Engineer: The target is the catabolite repression HPr protein from Eubacteriales: MLNYKVTVRNPSGLHLRPAGLLCGEAIKYKSSVTFQYDGGTANAKSVLSVLGACVKSGDEITLICDGEDEQAAIDALASLIESGLGE

The starting design is a 66-residue minibinder: SNESEEEIREIVEEMQELAEEFKDESAEVIKHFIDQFEEFLEEYGDMPEDLREKIEEAIDFLRSAL

Backbone model:
């Protein structure tokens, strides 16, 4: 199990297209992919869970990847978030 | 309407927008969203019919993009 703290900096936060891009990347991995935010824990493989977290630009989240490919998952998802989620 | 219905209505609007935004994505992503939208229909089977129809339209839209 790996944890990585990252700040969401893109203007829309984890809303609509950024949420869909995060989810679309997460489903490529066998590991469970979740993140902790101010209001709880979201499942990154569920686009509705990601949207429901209402993570805004400037918010900090903690990625949690747990499974056989957890290092690949956390590297890819952290990089995607740090690149601005297509924005 | 009540807060529960209003919350479901907001989620349905987001589903419609997601369908439009992701129509050009990979088949794997599109099928995953369809599965999630269908699971939502099953979980919230008592939603107003107009909202159910909107979700079904979003699903049909995504299927047409495959």
């Amino acid at each position: 199990m790996l944890n990585y703290k990252v700040t969401v900096r893109n203007p829309s936060g984890l809303h609509l297209r950024p949420a869909g891009l995060l989810c679309g990347e997460a489903i490529k991995y066998k590991s469970s992919v979740t993140f902790q935010y101010d209001g709880g824990t979201a499942n990154a493989k569920s686009v509705l869970s990601v949207l429901g977290a209402c993570v805004k630009s400037g918010d900090e989240i903690t990625l949690i990847c747990d499974g056989e490919d957890e290092q690949a998952a956390i590297d890819a998802l952290a990089s995607l978030i740090e690149s601005g989620l297509g924005e | 309407s009540n807060e529960s219905e209003e919350e479901i209505r907001e989620i349905v609007e987001e589903m419609q927008e997601l369908a439009e935004e992701f129509k050009d994505e990979s088949a794997e992503v599109i099928k995953h969203f369809i599965d999630q939208f269908e699971e939502f229909l099953e979980e919230y089977g008592d939603m107003p019919e107009d909202l159910r129809e909107k979700i079904e339209e979003a699903i049909d839209f995504l299927r047409s993009a495959l």

Where do they meet?

Analyst: The binder's first two helices cover target residues drawn from H15 to I27 and from K45 to L51. From helix 1, L18 lies against the target's L16, V47 and L51, and F22 against its R17, G20 and L21. From helix 2, F33 meets target V47, H32 hydrogen-bonds to the backbone of target K45, and Q36 hydrogen-bonds to target S46 and the backbone of V47. The binder's M15 and F40 both rest on target L48. All structures and binding outcomes here are computed, and none has been measured.

Engineer: Round 1 is E20R. Keep or toss, binding-wise?

Analyst: Keep; predicted binding improves. This helix 1 position has no lasting contact with the target as either glutamate or arginine, so the contacts don't explain the gain. E20R joins the parent sequence, the best design so far, on which each new mutation is made and judged.

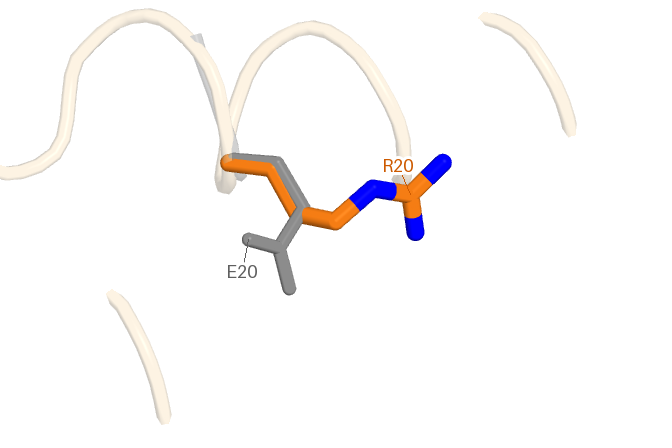
Close-up of E20R, with the old side chain gray and the new one orange; target residues, otherwise blue, are too distant to be drawn. Here and below, any dashes link polar atoms that lie close in one sampled model; a bond that most other predictions lack is treated as absent in the text.

Engineer: Is L18V expected to increase the binder's affinity for the target?

Analyst: No; a large decrease is expected. In the parent, L18 reaches from helix 1 to the target's L16 and V47, while the valine variant has no reliable bound arrangement. Valine is shorter and less comfortable in a helix, so it probably leaves this hydrophobic patch poorly filled.

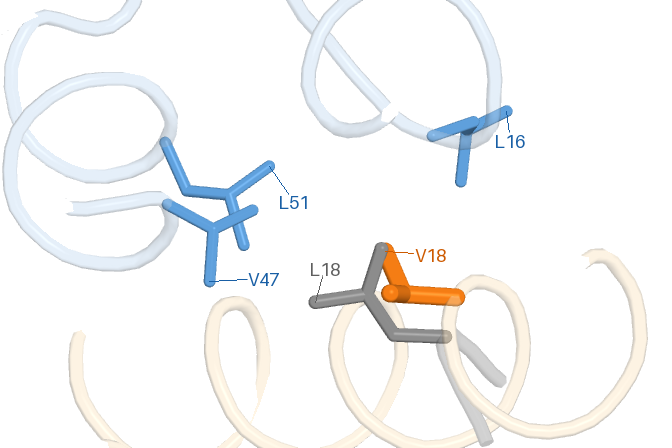
L18V beside target L16, V47 and L51.

Engineer: Is the binder improved by F33I?

Analyst: It appears not; predicted binding worsens sharply. The parent's F33, on helix 2, lies against target G20, C23 and V47, and with isoleucine the binder's placement becomes uncertain. A flat ring may cover those small target residues in a way a branched chain cannot.

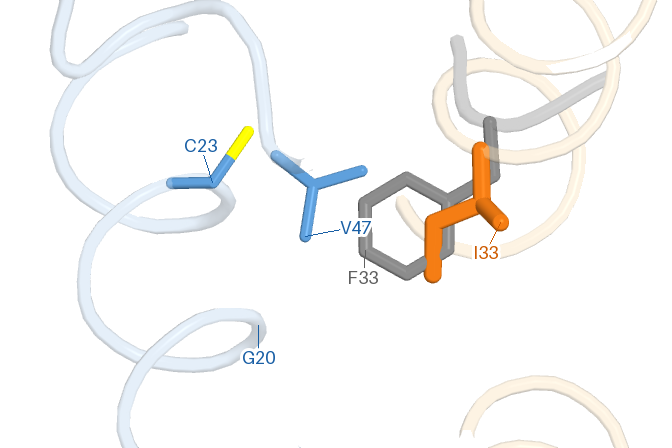
F33I with target G20, C23 and V47.

Engineer: Up, down or flat: how does L18K affect binding?

Analyst: Far down, in the prediction. Leucine's fit against target L16 and V47 gives way to a complex that can't be modelled with confidence. Lysine would bring a charge among nonpolar side chains, which is usually costly.

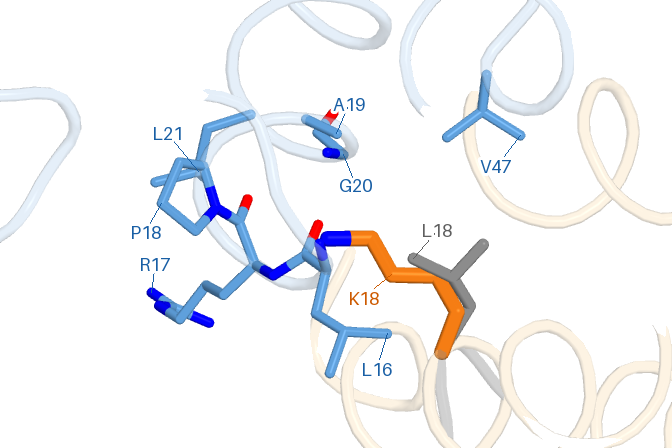
L18K laid onto the parent's pose, with target residues including L16, R17, G20 and V47.

Engineer: True or false: E17D makes this a weaker binder.

Analyst: True, it is predicted to become weaker. Either acid at this helix 1 position touches target L16, but the variant loses the hydrogen bond from binder Q36 to the backbone of target V47. Aspartate suits helices less well, so a small shift might be passed across the interface.

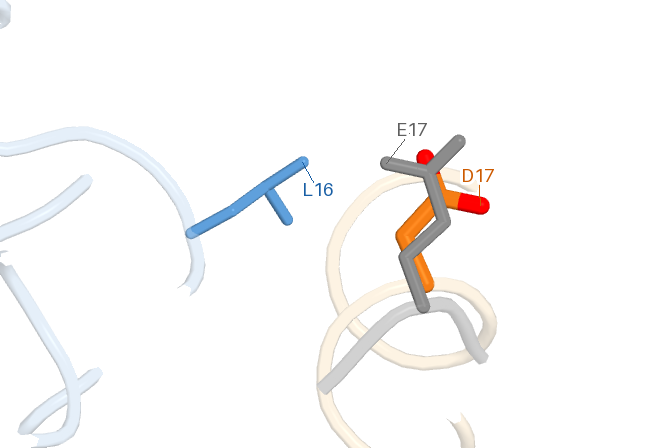
E17D next to target L16.

Engineer: Round 6 is S64D. Keep or toss?

Analyst: Either; computed binding is about the same. Position 64 is on helix 3, and neither serine nor aspartate engages the target there. The parent sequence retains serine.

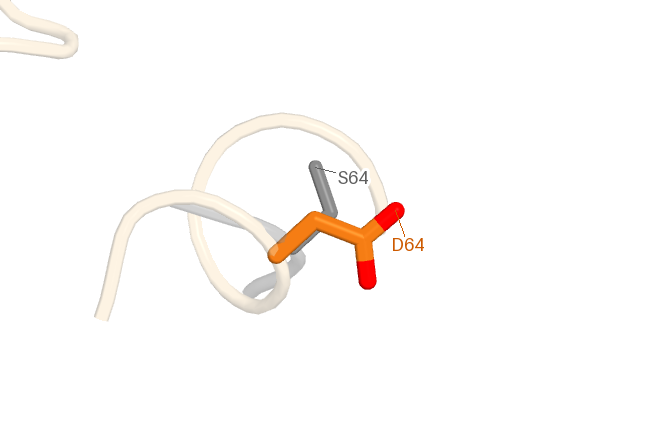
S64D, with no target residue near enough to draw.

Engineer: Should we expect V29G to raise affinity?

Analyst: No; a steep drop is expected. V29 on helix 2 only grazes target G24 and I27, yet with glycine no convincing complex emerges. Glycine removes that small contact and tends to loosen a helix, and either effect could matter.

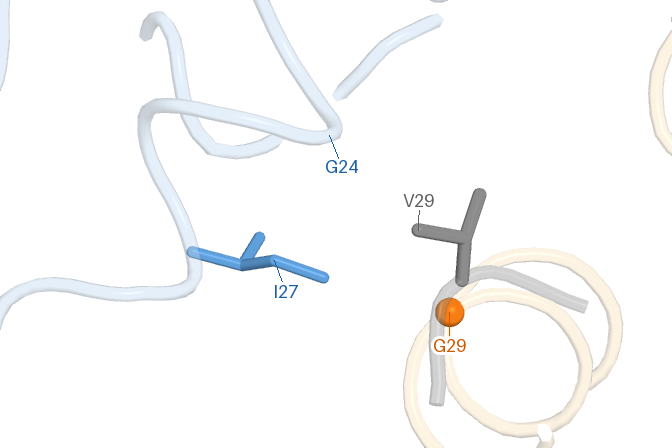
V29G opposite target G24 and I27.

Engineer: Does M15Y improve the binder?

Analyst: It appears not; modelled binding worsens. Tyrosine on helix 1 rests on target L48 as methionine does, and binder I11 now reaches L48 too, but binder F33 loses its contact with target V47. The stiffer, bulkier ring may shift the binder at the expense of that more central contact.

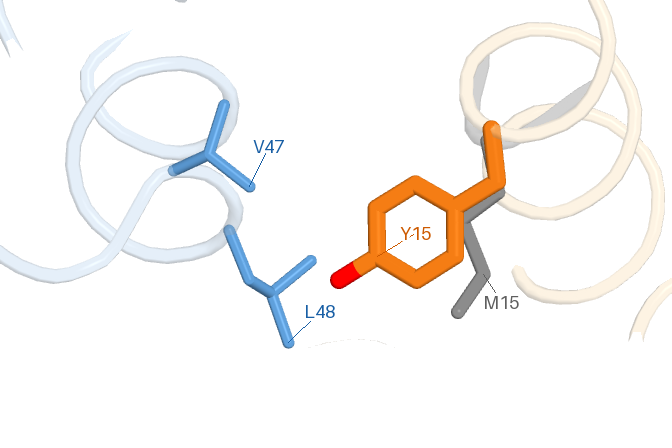
M15Y with target V47 and L48.

Engineer: Up, down or flat for E28G?

Analyst: Down, by the prediction. E28 on helix 2 leans on target I27, which glycine hardly reaches. The carbon stem of glutamate can cover a hydrophobic residue, so the loss may reflect poorer packing, a floppier helix or both.

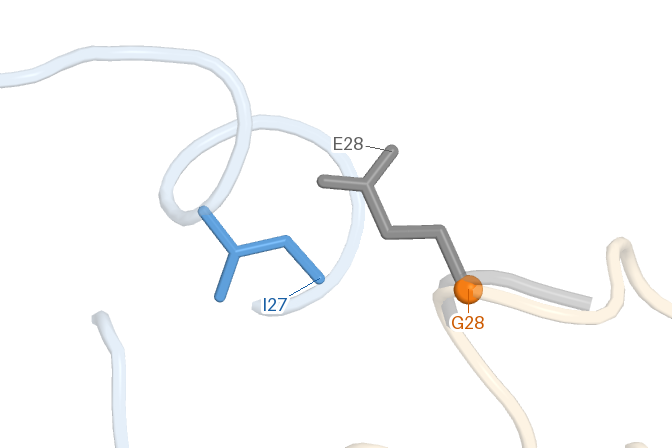
E28G beside target I27.

Engineer: True or false: F33Y weakens binding.

Analyst: True, and the predicted loss is large. Phenylalanine sits against target G20, C23 and V47, whereas the tyrosine variant can't be placed reliably. The only addition is a hydroxyl, which suggests this spot lacks either room or a polar partner for it.

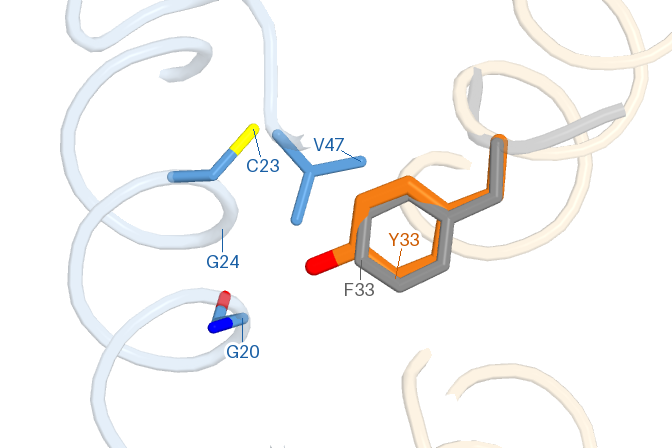
F33Y among target G20, C23, G24 and V47.

Engineer: Round 11 is L18F. Keep or toss?

Analyst: Toss; predicted binding is much worse. The parent's leucine contacts target L16 and V47, but phenylalanine yields no trustworthy bound structure. With smaller, charged and larger replacements all faring badly, the site seems to select for leucine's shape as well as its hydrophobicity.

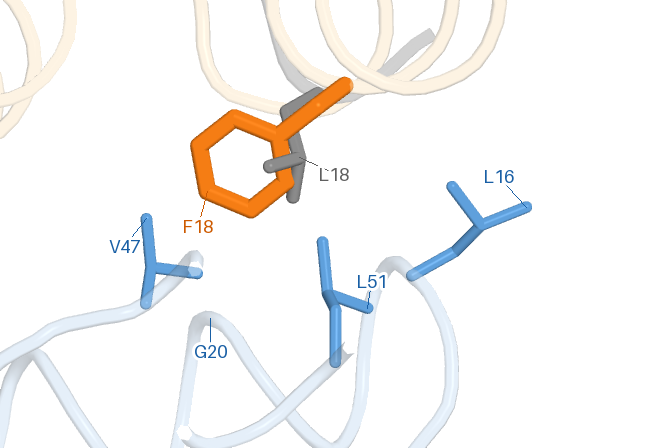
L18F with target L16, G20, V47 and L51.

Engineer: Is V29L expected to increase affinity?

Analyst: Yes, an increase is expected. Where valine only brushes target G24 and I27, leucine settles onto G24. A glycine leaves a hollow on the target's helix, and the longer side chain plausibly fills it, which also fits the loss with V29G. Elsewhere, binder E25 gains a salt bridge to target R17, while binder E14 leaves target H15 and L16 and binder F22 leaves target L21, so the effect may not be purely local. The parent sequence now carries E20R/V29L.

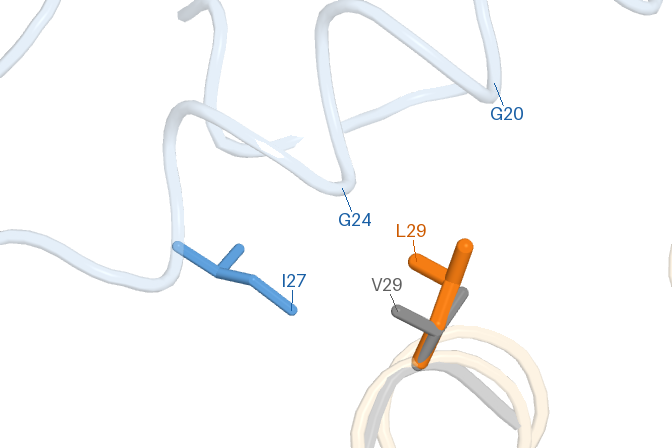
V29L facing target G20, G24 and I27.

Engineer: Is the binder improved by E10R?

Analyst: It appears not; computed binding falls a long way. Neither residue at this helix 1 position holds a contact with the target, though the hydrogen bond from binder Q36 to target S46 disappears. The contacts don't show how the charge reversal leads to that.

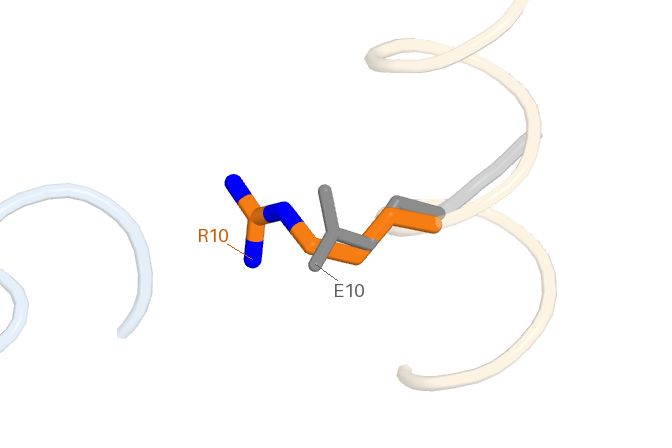
E10R, with no target residue within drawing distance.

Engineer: Up, down or flat: what does F22Y do to binding?

Analyst: Down, by a wide predicted margin. F22 on helix 1 lies over target R17 and G20, and with tyrosine there is no dependable binding mode. As at binder position 33, a ring pressed close to the target's helix may have no place for a hydroxyl.

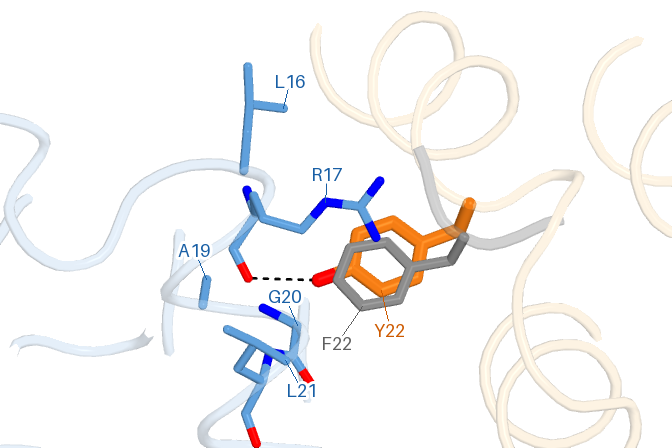
F22Y with target L16, R17, A19, G20 and L21.

Engineer: True or false: Q36E makes the binder weaker.

Analyst: False, it is predicted to become stronger. Glutamate on helix 2 preserves glutamine's contact with target S46 and its hydrogen bonds to S46 and the V47 backbone, and it also nestles against V47. Those target residues lie where a loop enters a helix. A serine hydroxyl and exposed backbone NH groups make a good home for a carboxylate, which may explain the gain. The parent sequence becomes E20R/V29L/Q36E.

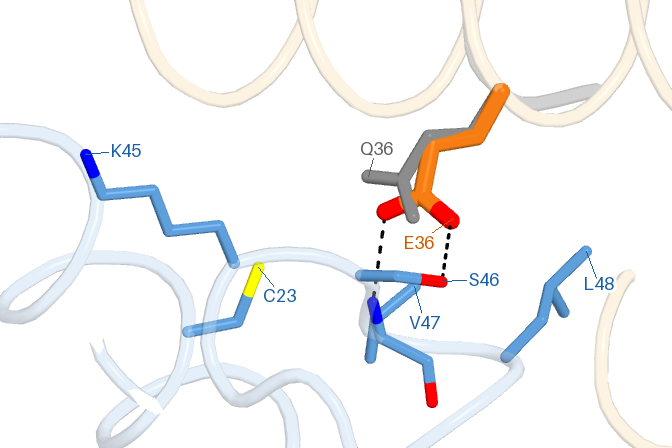
Q36E with target C23, K45, S46, V47 and L48.

Engineer: Round 16 is E39A. Keep or toss?

Analyst: Either; predicted binding barely shifts. Although position 39 is on helix 2, neither glutamate nor alanine makes a persistent contact with the target. The mutation isn't carried forward.

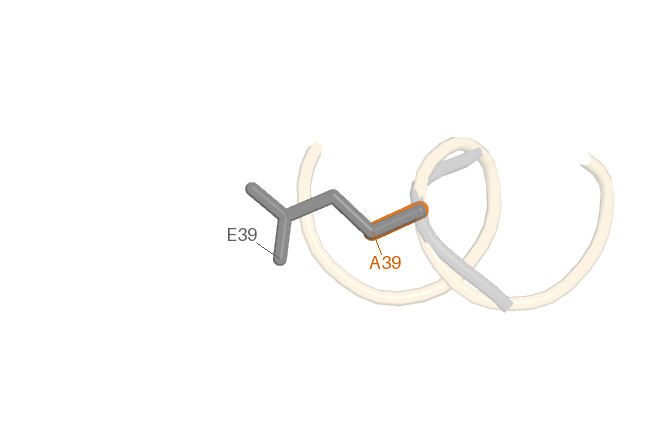
E39A, with no target residue close enough to show.

Engineer: Is E36W expected to raise affinity?

Analyst: No; a large decrease is expected. Glutamate hydrogen-bonds to target S46 and the V47 backbone, while the tryptophan variant has no well-defined position on the target. Its bulky ring cannot accept hydrogen bonds as glutamate and glutamine do, and it probably crowds the site.

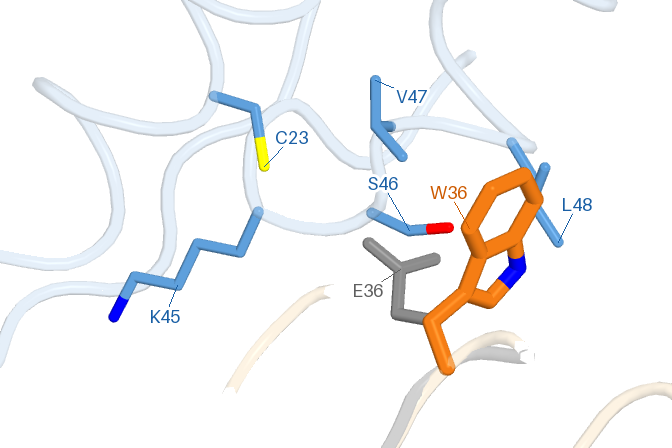
E36W laid onto the parent's pose, with target C23, K45, S46, V47 and L48.

Engineer: Does I8Q improve the binder?

Analyst: It appears not; modelled binding is essentially unchanged. This position, early in helix 1, stays out of regular contact with the target before and after. Isoleucine remains in the parent sequence.

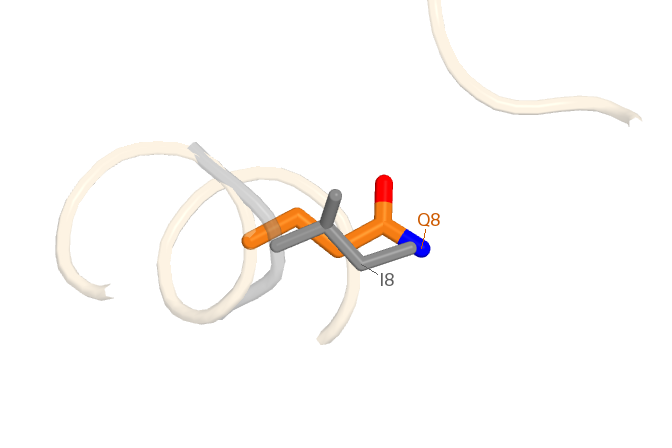
I8Q, with no target residue near enough to appear.

Engineer: Up, down or flat for F33H?

Analyst: Down, and heavily so in the prediction. Histidine still meets target V47, as phenylalanine does in this parent, and binder E36 even gains a contact with target L48, so the contacts alone don't explain it. Taken with isoleucine and tyrosine, the result suggests that this position needs a ring that is wholly nonpolar.

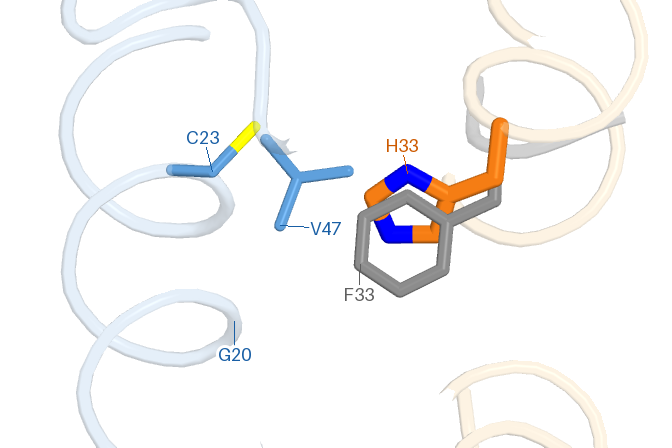
F33H beside target G20, C23 and V47.

Engineer: Which design comes out best overall?

Analyst: E20R/V29L/Q36E, which has a confidently modelled interface and is predicted to bind far better than the start. Its sequence is: SNESEEEIREIVEEMQELAREFKDESAELIKHFIDEFEEFLEEYGDMPEDLREKIEEAIDFLRSAL

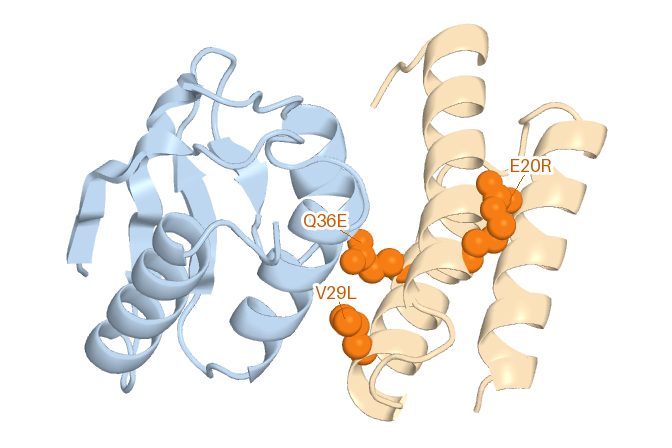
The whole final complex, with the target pale blue, the binder pale orange and the side chains changed by E20R/V29L/Q36E as orange spheres.

Engineer: So what does this target want from a binder?

Analyst: The predictions favor a closely fitted hydrophobic center. That means leucine at binder position 18 against target L16, V47 and L51, phenylalanine at 22 over target R17 and G20, phenylalanine at 33 on target V47, and leucine at 29 to reach target G24. Beside it they favor a hydrogen-bond acceptor at binder position 36, glutamate ahead of glutamine, facing target S46 and the V47 backbone.

Around the rim, they prefer the binder's M15 on target L48, E17 on target L16 and E28 on target I27, each over the one alternative tried. The binder's E14, E21, E25, H32 and F40 also contact the target, but no mutation tests them. Away from the interface, binder positions 8, 39 and 64 tolerate the changes tried, while arginine is favored at 20 and strongly disfavored at 10, so no simple rule about net charge follows.

The predictions argue against resizing or charging the binder's L18, adding a hydroxyl to F22 or F33, trading F33 for a branched chain or polar ring, placing glycine at 28 or 29, and putting a bulky aromatic at 36.